# A helical minibinder against a DUF5655 domain-containing protein

The starting design is an 81-residue minibinder that lays its second helix across the β-strands of its target, a DUF5655 domain-containing protein. Nothing here comes from an assay: structures and effects on binding alike are computed.

Target: MDLAFAELDFFRDGQDKLPIYLALRADFTALAPGCEVRVHKTSISFSAPRPFVYVGFPFRKNYKGWPDRHLVISFNADGPREHPQVVQSTFIRNKLYTIHAVVPYPGELDPELLGMVRFSLHYRNPSGGKT

Starting design: MFDEEDLSTDDLVMELVIADQQDDEEFDEYALDLIDRILAQEPDGDSEARRFVRRFLRRRIRRNPRRYGRRLRRRLRRLRR

This is the structural model for those sequences.
Amino acid sequence: MDLAFAELDFFRDGQDKLPIYLALRADFTALAPGCEVRVHKTSISFSAPRPFVYVGFPFRKNYKGWPDRHLVISFNADGPREHPQVVQSTFIRNKLYTIHAVVPYPGELDPELLGMVRFSLHYRNPSGGKT
Amino acid sequence: MFDEEDLSTDDLVMELVIADQQDDEEFDEYALDLIDRILAQEPDGDSEARRFVRRFLRRRIRRNPRRYGRRLRRRLRRLRR
Repeated sequence: MDLAFAELDFFRDGQDKLPIYLALRADFTALAPGCEVRVHKTSISFSAPRPFVYVGFPFRKNYKGWPDRHLVISFNADGPREHPQVVQSTFIRNKLYTIHAVVPYPGELDPELLGMVRFSLHYRNPSGGKT
Repeated sequence: MFDEEDLSTDDLVMELVIADQQDDEEFDEYALDLIDRILAQEPDGDSEARRFVRRFLRRRIRRNPRRYGRRLRRRLRRLRR
């Protein structure tokens, strides 16, 4: 995997979380080949061409009950989602929510959760090219 | 590196949402910058992004009325709520 300097720098003070990110990066780039990876102040976004998932460091209020070593992924849905790793949802507007999920492991993302990220990909980037 | 340019309104809103959840010591300055950039990119007073910012500011002021309240209230007044 070829990481950009900005991605490595994002984890400068969180190197114990880098293996989790590498697994997520592999899953998201496989889901959306050729997606753009952008590093922001508080997150790394994956876009194809619109952003469909964000990876960030732990939330303060959702810290309880999870290992300290985790990342949070954030993605969109048309309403709330239920899953053991989903810890919070944020209302943006009618039929647009952000779903936040904890990922405390450096392996393949839970298939049900990856399916929700796949929904976010197509919800944000409708396949108008097939019509 | 794309951290200082060409953020879409969608990216700005999402950065605001995520930064708010992390609540580090730099949050307020970063959040105010994100809000100002959203408002600049969405000058129409009735856009969905401006409605989100209005709700965000009201919630933040209610939760922490003493902290940064004047700066957040100023932005809220500019939204003409």

Along helix 2, binder M14 and I18 rest on target Y54, while binder V13 and V17 meet target I92 and T90. At one end, binder D10 pairs with target R50 and R124; at the other, binder Q21 makes a main-chain hydrogen bond with target R60. Helix 3 flanks the target's K41–T42 loop, and helix 4 reaches its F91–R93 strand.

## The ends of helix 2 and the flanking helices

Step 1 introduces Q21R and F52E, which probably, going by the prediction, leave the binder holding the target less tightly. Binder R21 keeps the glutamine's contacts, but E52 hardly reaches target I92, against which the phenylalanine lay. Trading a ring for a carboxylate beside a hydrophobic side chain seems the likelier cost. The starting design remains the current lead.

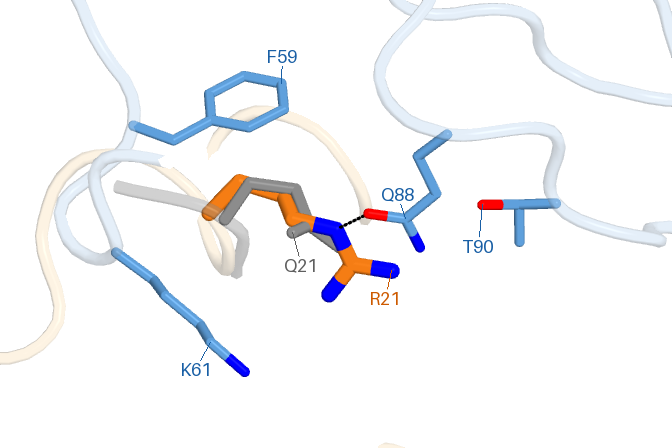
Q21R beside target F59, K61, Q88 and T90, with the old side chain gray, the new one orange and target residues blue. Here and below, any dashes link polar atoms that lie close in one sampled model; some don't hold up in repeat predictions, and the text doesn't count them.

In step 2, the predicted affinity of the D10S, Y30D and R55M variant is far lower than the current lead's. No reliable pose emerges, so only the old contacts guide us. Serine cannot make binder D10's salt bridges, and aspartate lacks the ring that binder Y30 sets against target K41 and T42. Either loss could matter.

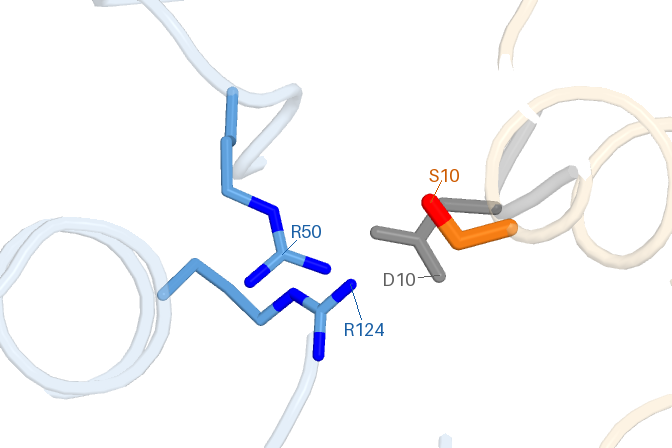
D10S near target R50 and R124, with the variant laid onto the earlier pose.

What F2D, D10Y and D11W produce in step 3 is much weaker predicted binding. Again the binder cannot be placed reliably. Its F2 has no lasting target contact, so suspicion falls on the bulky aromatics, which remove two negative charges near target arginines, including the carboxylate that hydrogen-bonds to target Y54.

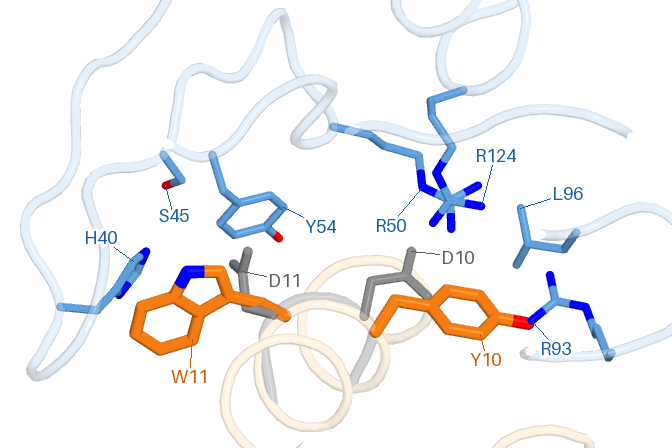
D11W and D10Y, laid onto the earlier pose, among target H40, S45, R50, Y54, R93, L96 and R124.

Step 4, F2M with R55E, is expected to leave binding about as tight as before. Binder position 2 stays disengaged, and E55 gives up the arginine's contact with target F91 and its hydrogen bond to the target I92 backbone. Those interactions look dispensable, but the current lead stands.

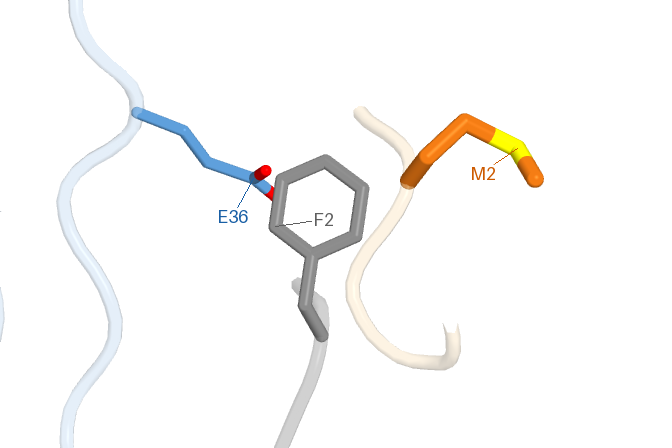
F2M near target E36, with the old binder laid onto the new pose.

## Helix 2 across the sheet

With V17D, Q21F and F52W in step 5, computed affinity is lower. Binder D17 hydrogen-bonds to target H100, binder F21 spreads over target F59, Q88 and H100, and binder W52 adds a hydrogen bond to the target F91 backbone. These gains do not explain the decline. Possibly, stripping water from an aspartate where a valine sat costs more than its hydrogen bond returns.

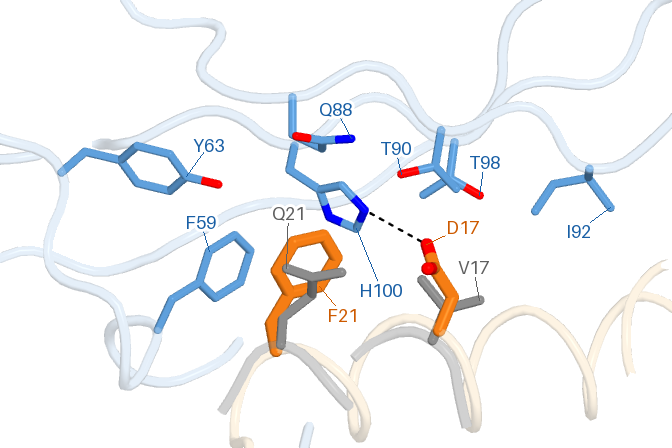
Q21F and V17D among target F59, Y63, Q88, T90, I92, T98 and H100.

Step 6 combines E15Q, I18V and Y30I, and the modelled result is weaker binding. Binder Q15 exchanges hydrogen bonds to target T42 and S43 for one to target H40. Binder V18 keeps target Y54 but falls short of S74, and binder I30 keeps target K41 but loses T42. The smaller side chains plausibly cover too little surface.

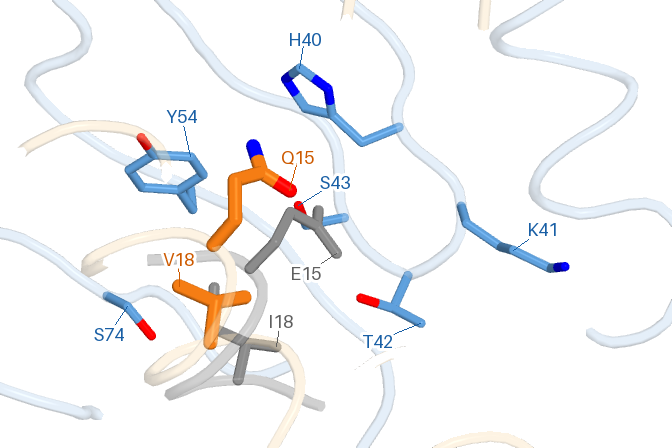
E15Q and I18V beside target H40, K41, T42, S43, Y54 and S74.

M14L and R55Q, in step 7, are predicted to loosen the binder's hold. Binder L14 still meets target Y54 and T98, while binder Q55 lets go of the target. The pose also shifts, rearranging salt bridges and breaking the hydrogen bond between binder E15 and target T42. Since step 4 tolerates losing R55, the branched leucine may fit this setting less comfortably than flexible methionine.

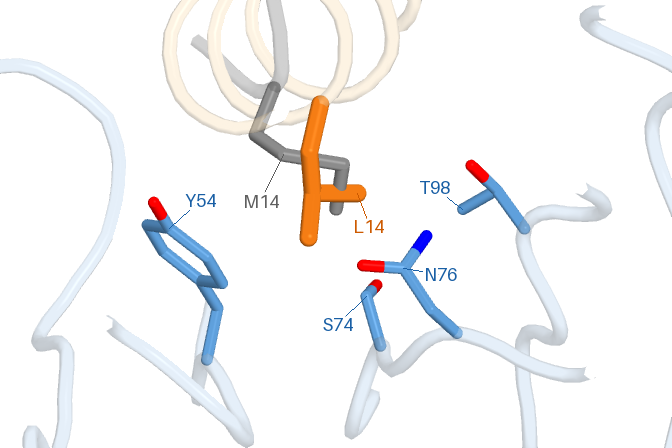
M14L against target Y54, S74, N76 and T98.

For step 8, with L7F, Q22E and F52R, expected affinity is far lower, and there is no trustworthy pose. Binder Q22 hydrogen-bonds to the target F57 backbone, and glutamate lacks its amide donor. Binder R52 also puts a charge where a ring covered target I92. Both are plausible costs, though L7F cannot be excluded.

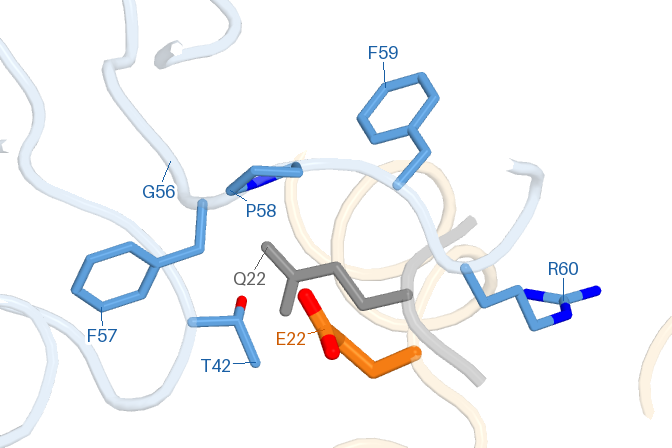
Q22E near target T42, G56, F57, P58, F59 and R60.

What E15L, V17I and Q21Y produce in step 9 is tighter predicted binding, and this variant becomes the current lead. Binder L15 trades the glutamate's hydrogen bonds for a seat against target H40 and Y54. Binder I17 reaches target I92 as well as T90. Binder Y21 keeps the main-chain bond, lies against target F59, Q88 and H100, and hydrogen-bonds to target Q88 and T90.

The pose shifts, with binder D10 exchanging target R50 for R93 and binder D11 pairing with target R124. Similar pairings appear in less successful variants, so the broader hydrophobic face is the more persuasive explanation, though no single edit can claim it.

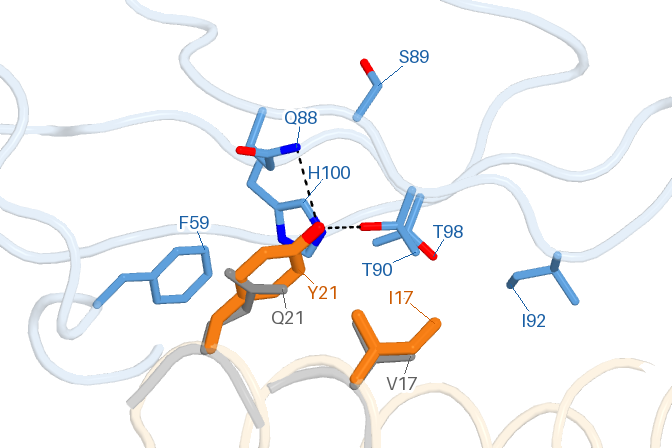
Q21Y and V17I among target F59, Q88, S89, T90, I92, T98 and H100.

Step 10, Y21L with F27L, is predicted to leave the binder gripping more tightly, and both edits join the current lead. Binder L21 still meets target F59, Q88 and H100 without the tyrosine's side-chain hydrogen bonds, suggesting that these are unnecessary. On helix 3, binder L27 settles against target K41 and T42, where phenylalanine had no persistent contact. Either edit, or both, could supply the gain.

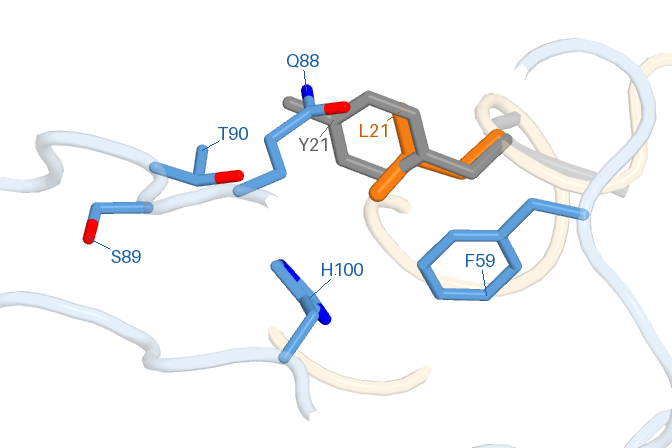
Y21L beside target F59, Q88, S89, T90 and H100.

## The H40–S43 loop and R60 of the target

In step 11, the modelled affinity of the L15F and D23K variant is lower than the current lead's. Binder F15 keeps target H40 and Y54, but binder M14 slips off target S74 and N76, and binder L27 off target K41, as though the ring crowds its neighbours. Binder K23 only grazes target R60, where the aspartate rested, perhaps through charge repulsion.

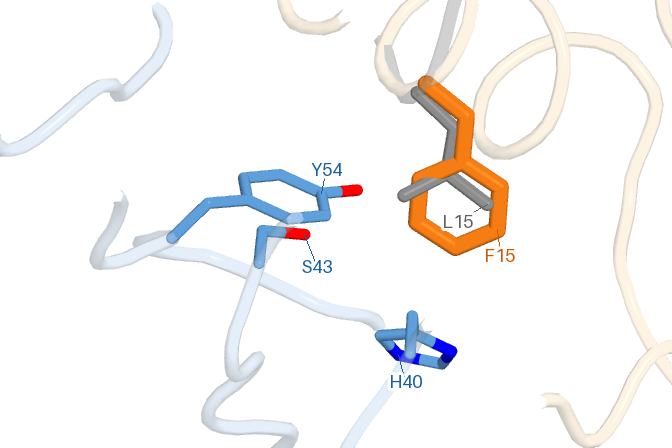
L15F against target H40, S43 and Y54.

D23N, Y30L and R55K yield weaker computed binding in step 12. Binder N23 stays on target R60 without the complementary charge, and binder K55 disengages. Binder L30 loses target T42, just as isoleucine does in step 6, while binder L27 loses target K41. Tyrosine may cover this loop better, although the lost charge could also contribute.

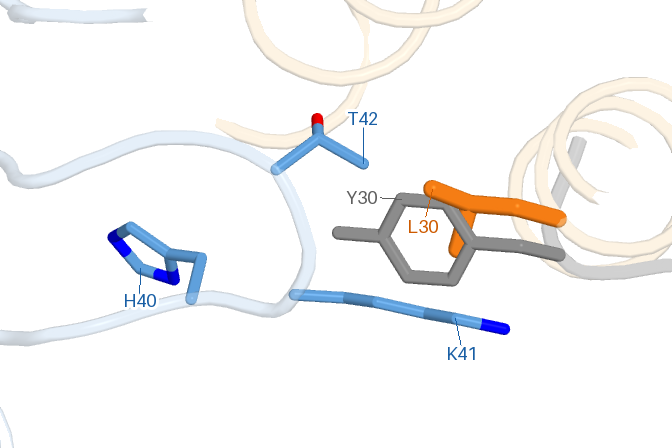
Y30L beside target H40, K41 and T42.

## The central sheet and the approach to helix 2

Step 13, L7V with M14K, probably leaves the binder less tightly bound, according to the prediction. Binder position 7 is marginal before and after. Binder M14, however, now spans target Y54, S74, F75, N76 and T98, of which lysine retains only Y54 and N76. It hydrogen-bonds to the latter but brings a positive charge close to target R124, so poorer packing and repulsion are reasonable suspects.

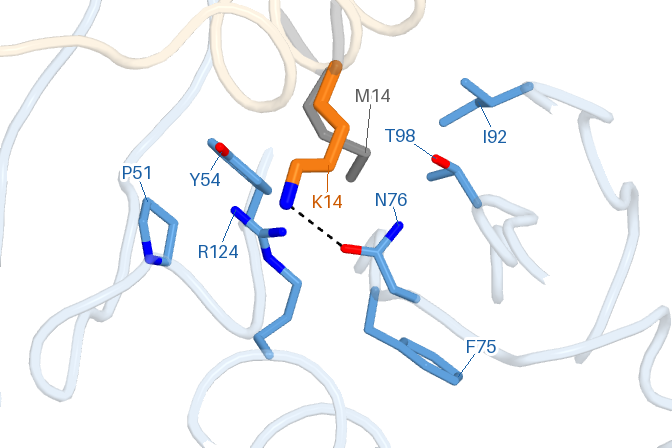
M14K among target P51, Y54, F75, N76, I92, T98 and R124.

With M14L, E48K and R55M in step 14, predicted affinity is about the same, and the current lead is kept. Binder L14 meets only target Y54 and T98, binder K48 stays against target R93, and binder M55 disengages. Binder S8 gains a hydrogen bond to target R124, and binder F52 reaches target T90, which may compensate. Compared with step 7, the cost of leucine seems to depend on its surroundings.

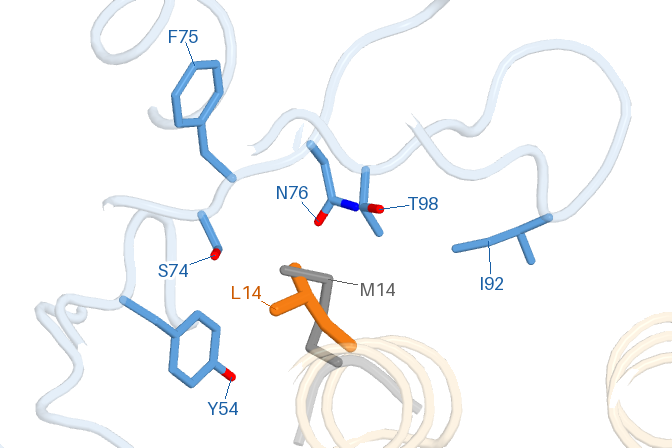
M14L among target Y54, S74, F75, N76, I92 and T98.

What L7Y, S8I and L21F produce in step 15 is much weaker modelled binding, with no dependable pose. Binder L7 and S8 only brush the target, so larger residues might clash or reshape their loop. Aromatics at binder position 21 dock in steps 5 and 9, which argues against simply blaming the ring. The cause remains open.

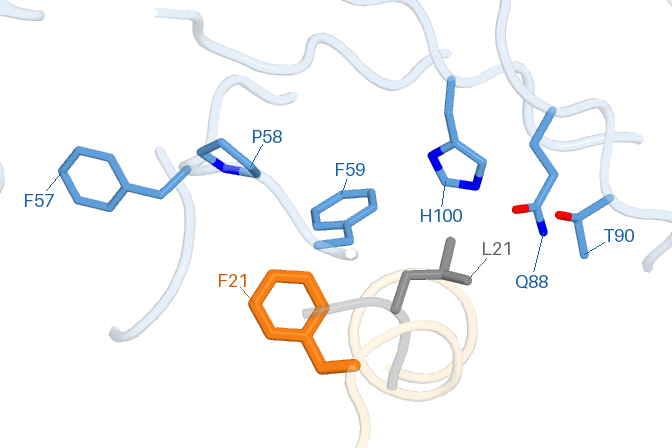
L21F near target F57, P58, F59, Q88, T90 and H100.

Step 16 brings M1R, I17V and R55I, which are expected to leave binding about as tight, and none is kept. Binder position 1 stays clear of the target, and I55 disengages. Binder V17 retains target T90 but loses I92, so the isoleucine's extra reach appears to matter little here.

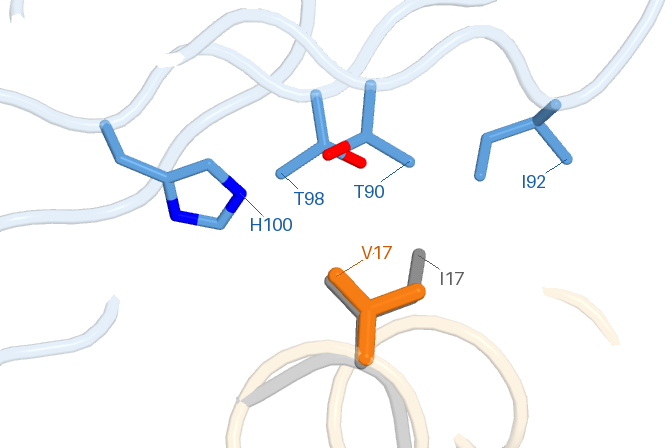
I17V beside target T90, I92, T98 and H100.

## The whole interface

The best design is that of step 10, carrying E15L, V17I, Q21L and F27L. It is predicted to bind far better than the start, with a confidently modelled interface.

Final design: MFDEEDLSTDDLVMLLIIADLQDDEELDEYALDLIDRILAQEPDGDSEARRFVRRFLRRRIRRNPRRYGRRLRRRLRRLRR

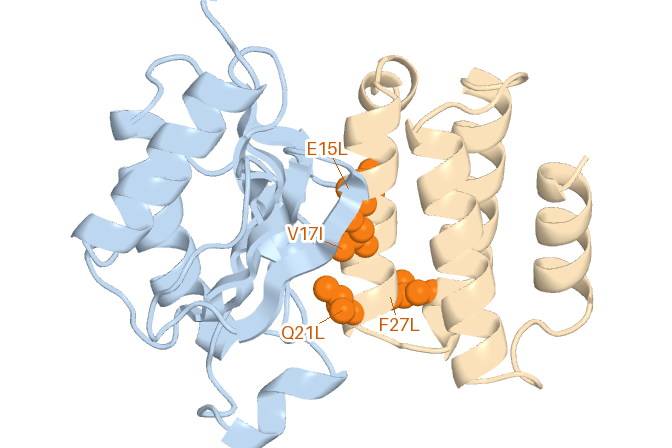
The final complex, with the target pale blue, the binder pale orange and side chains that differ from the start as orange spheres.

The predictions favor a continuous hydrophobic face on helix 2: binder M14, L15 and I18 around target Y54, isoleucine or valine at binder position 17 over target T90, and binder L21 against target F59, Q88 and H100. Around that face, they favor acidic binder D10, D11 and D23 near target arginines, and the amide of binder Q22 against the target backbone. On the flanks, binder L27 and Y30 cover target K41 and T42, and binder F52 covers target I92. Binder R55 appears replaceable despite its contacts.

The predictions disfavor charges at binder positions 14, 17 and 52, smaller side chains at 18 and 30, phenylalanine at 15, and added bulk at 7, 8, 10 and 11. Because every step changes several residues together, each of these preferences is an inference.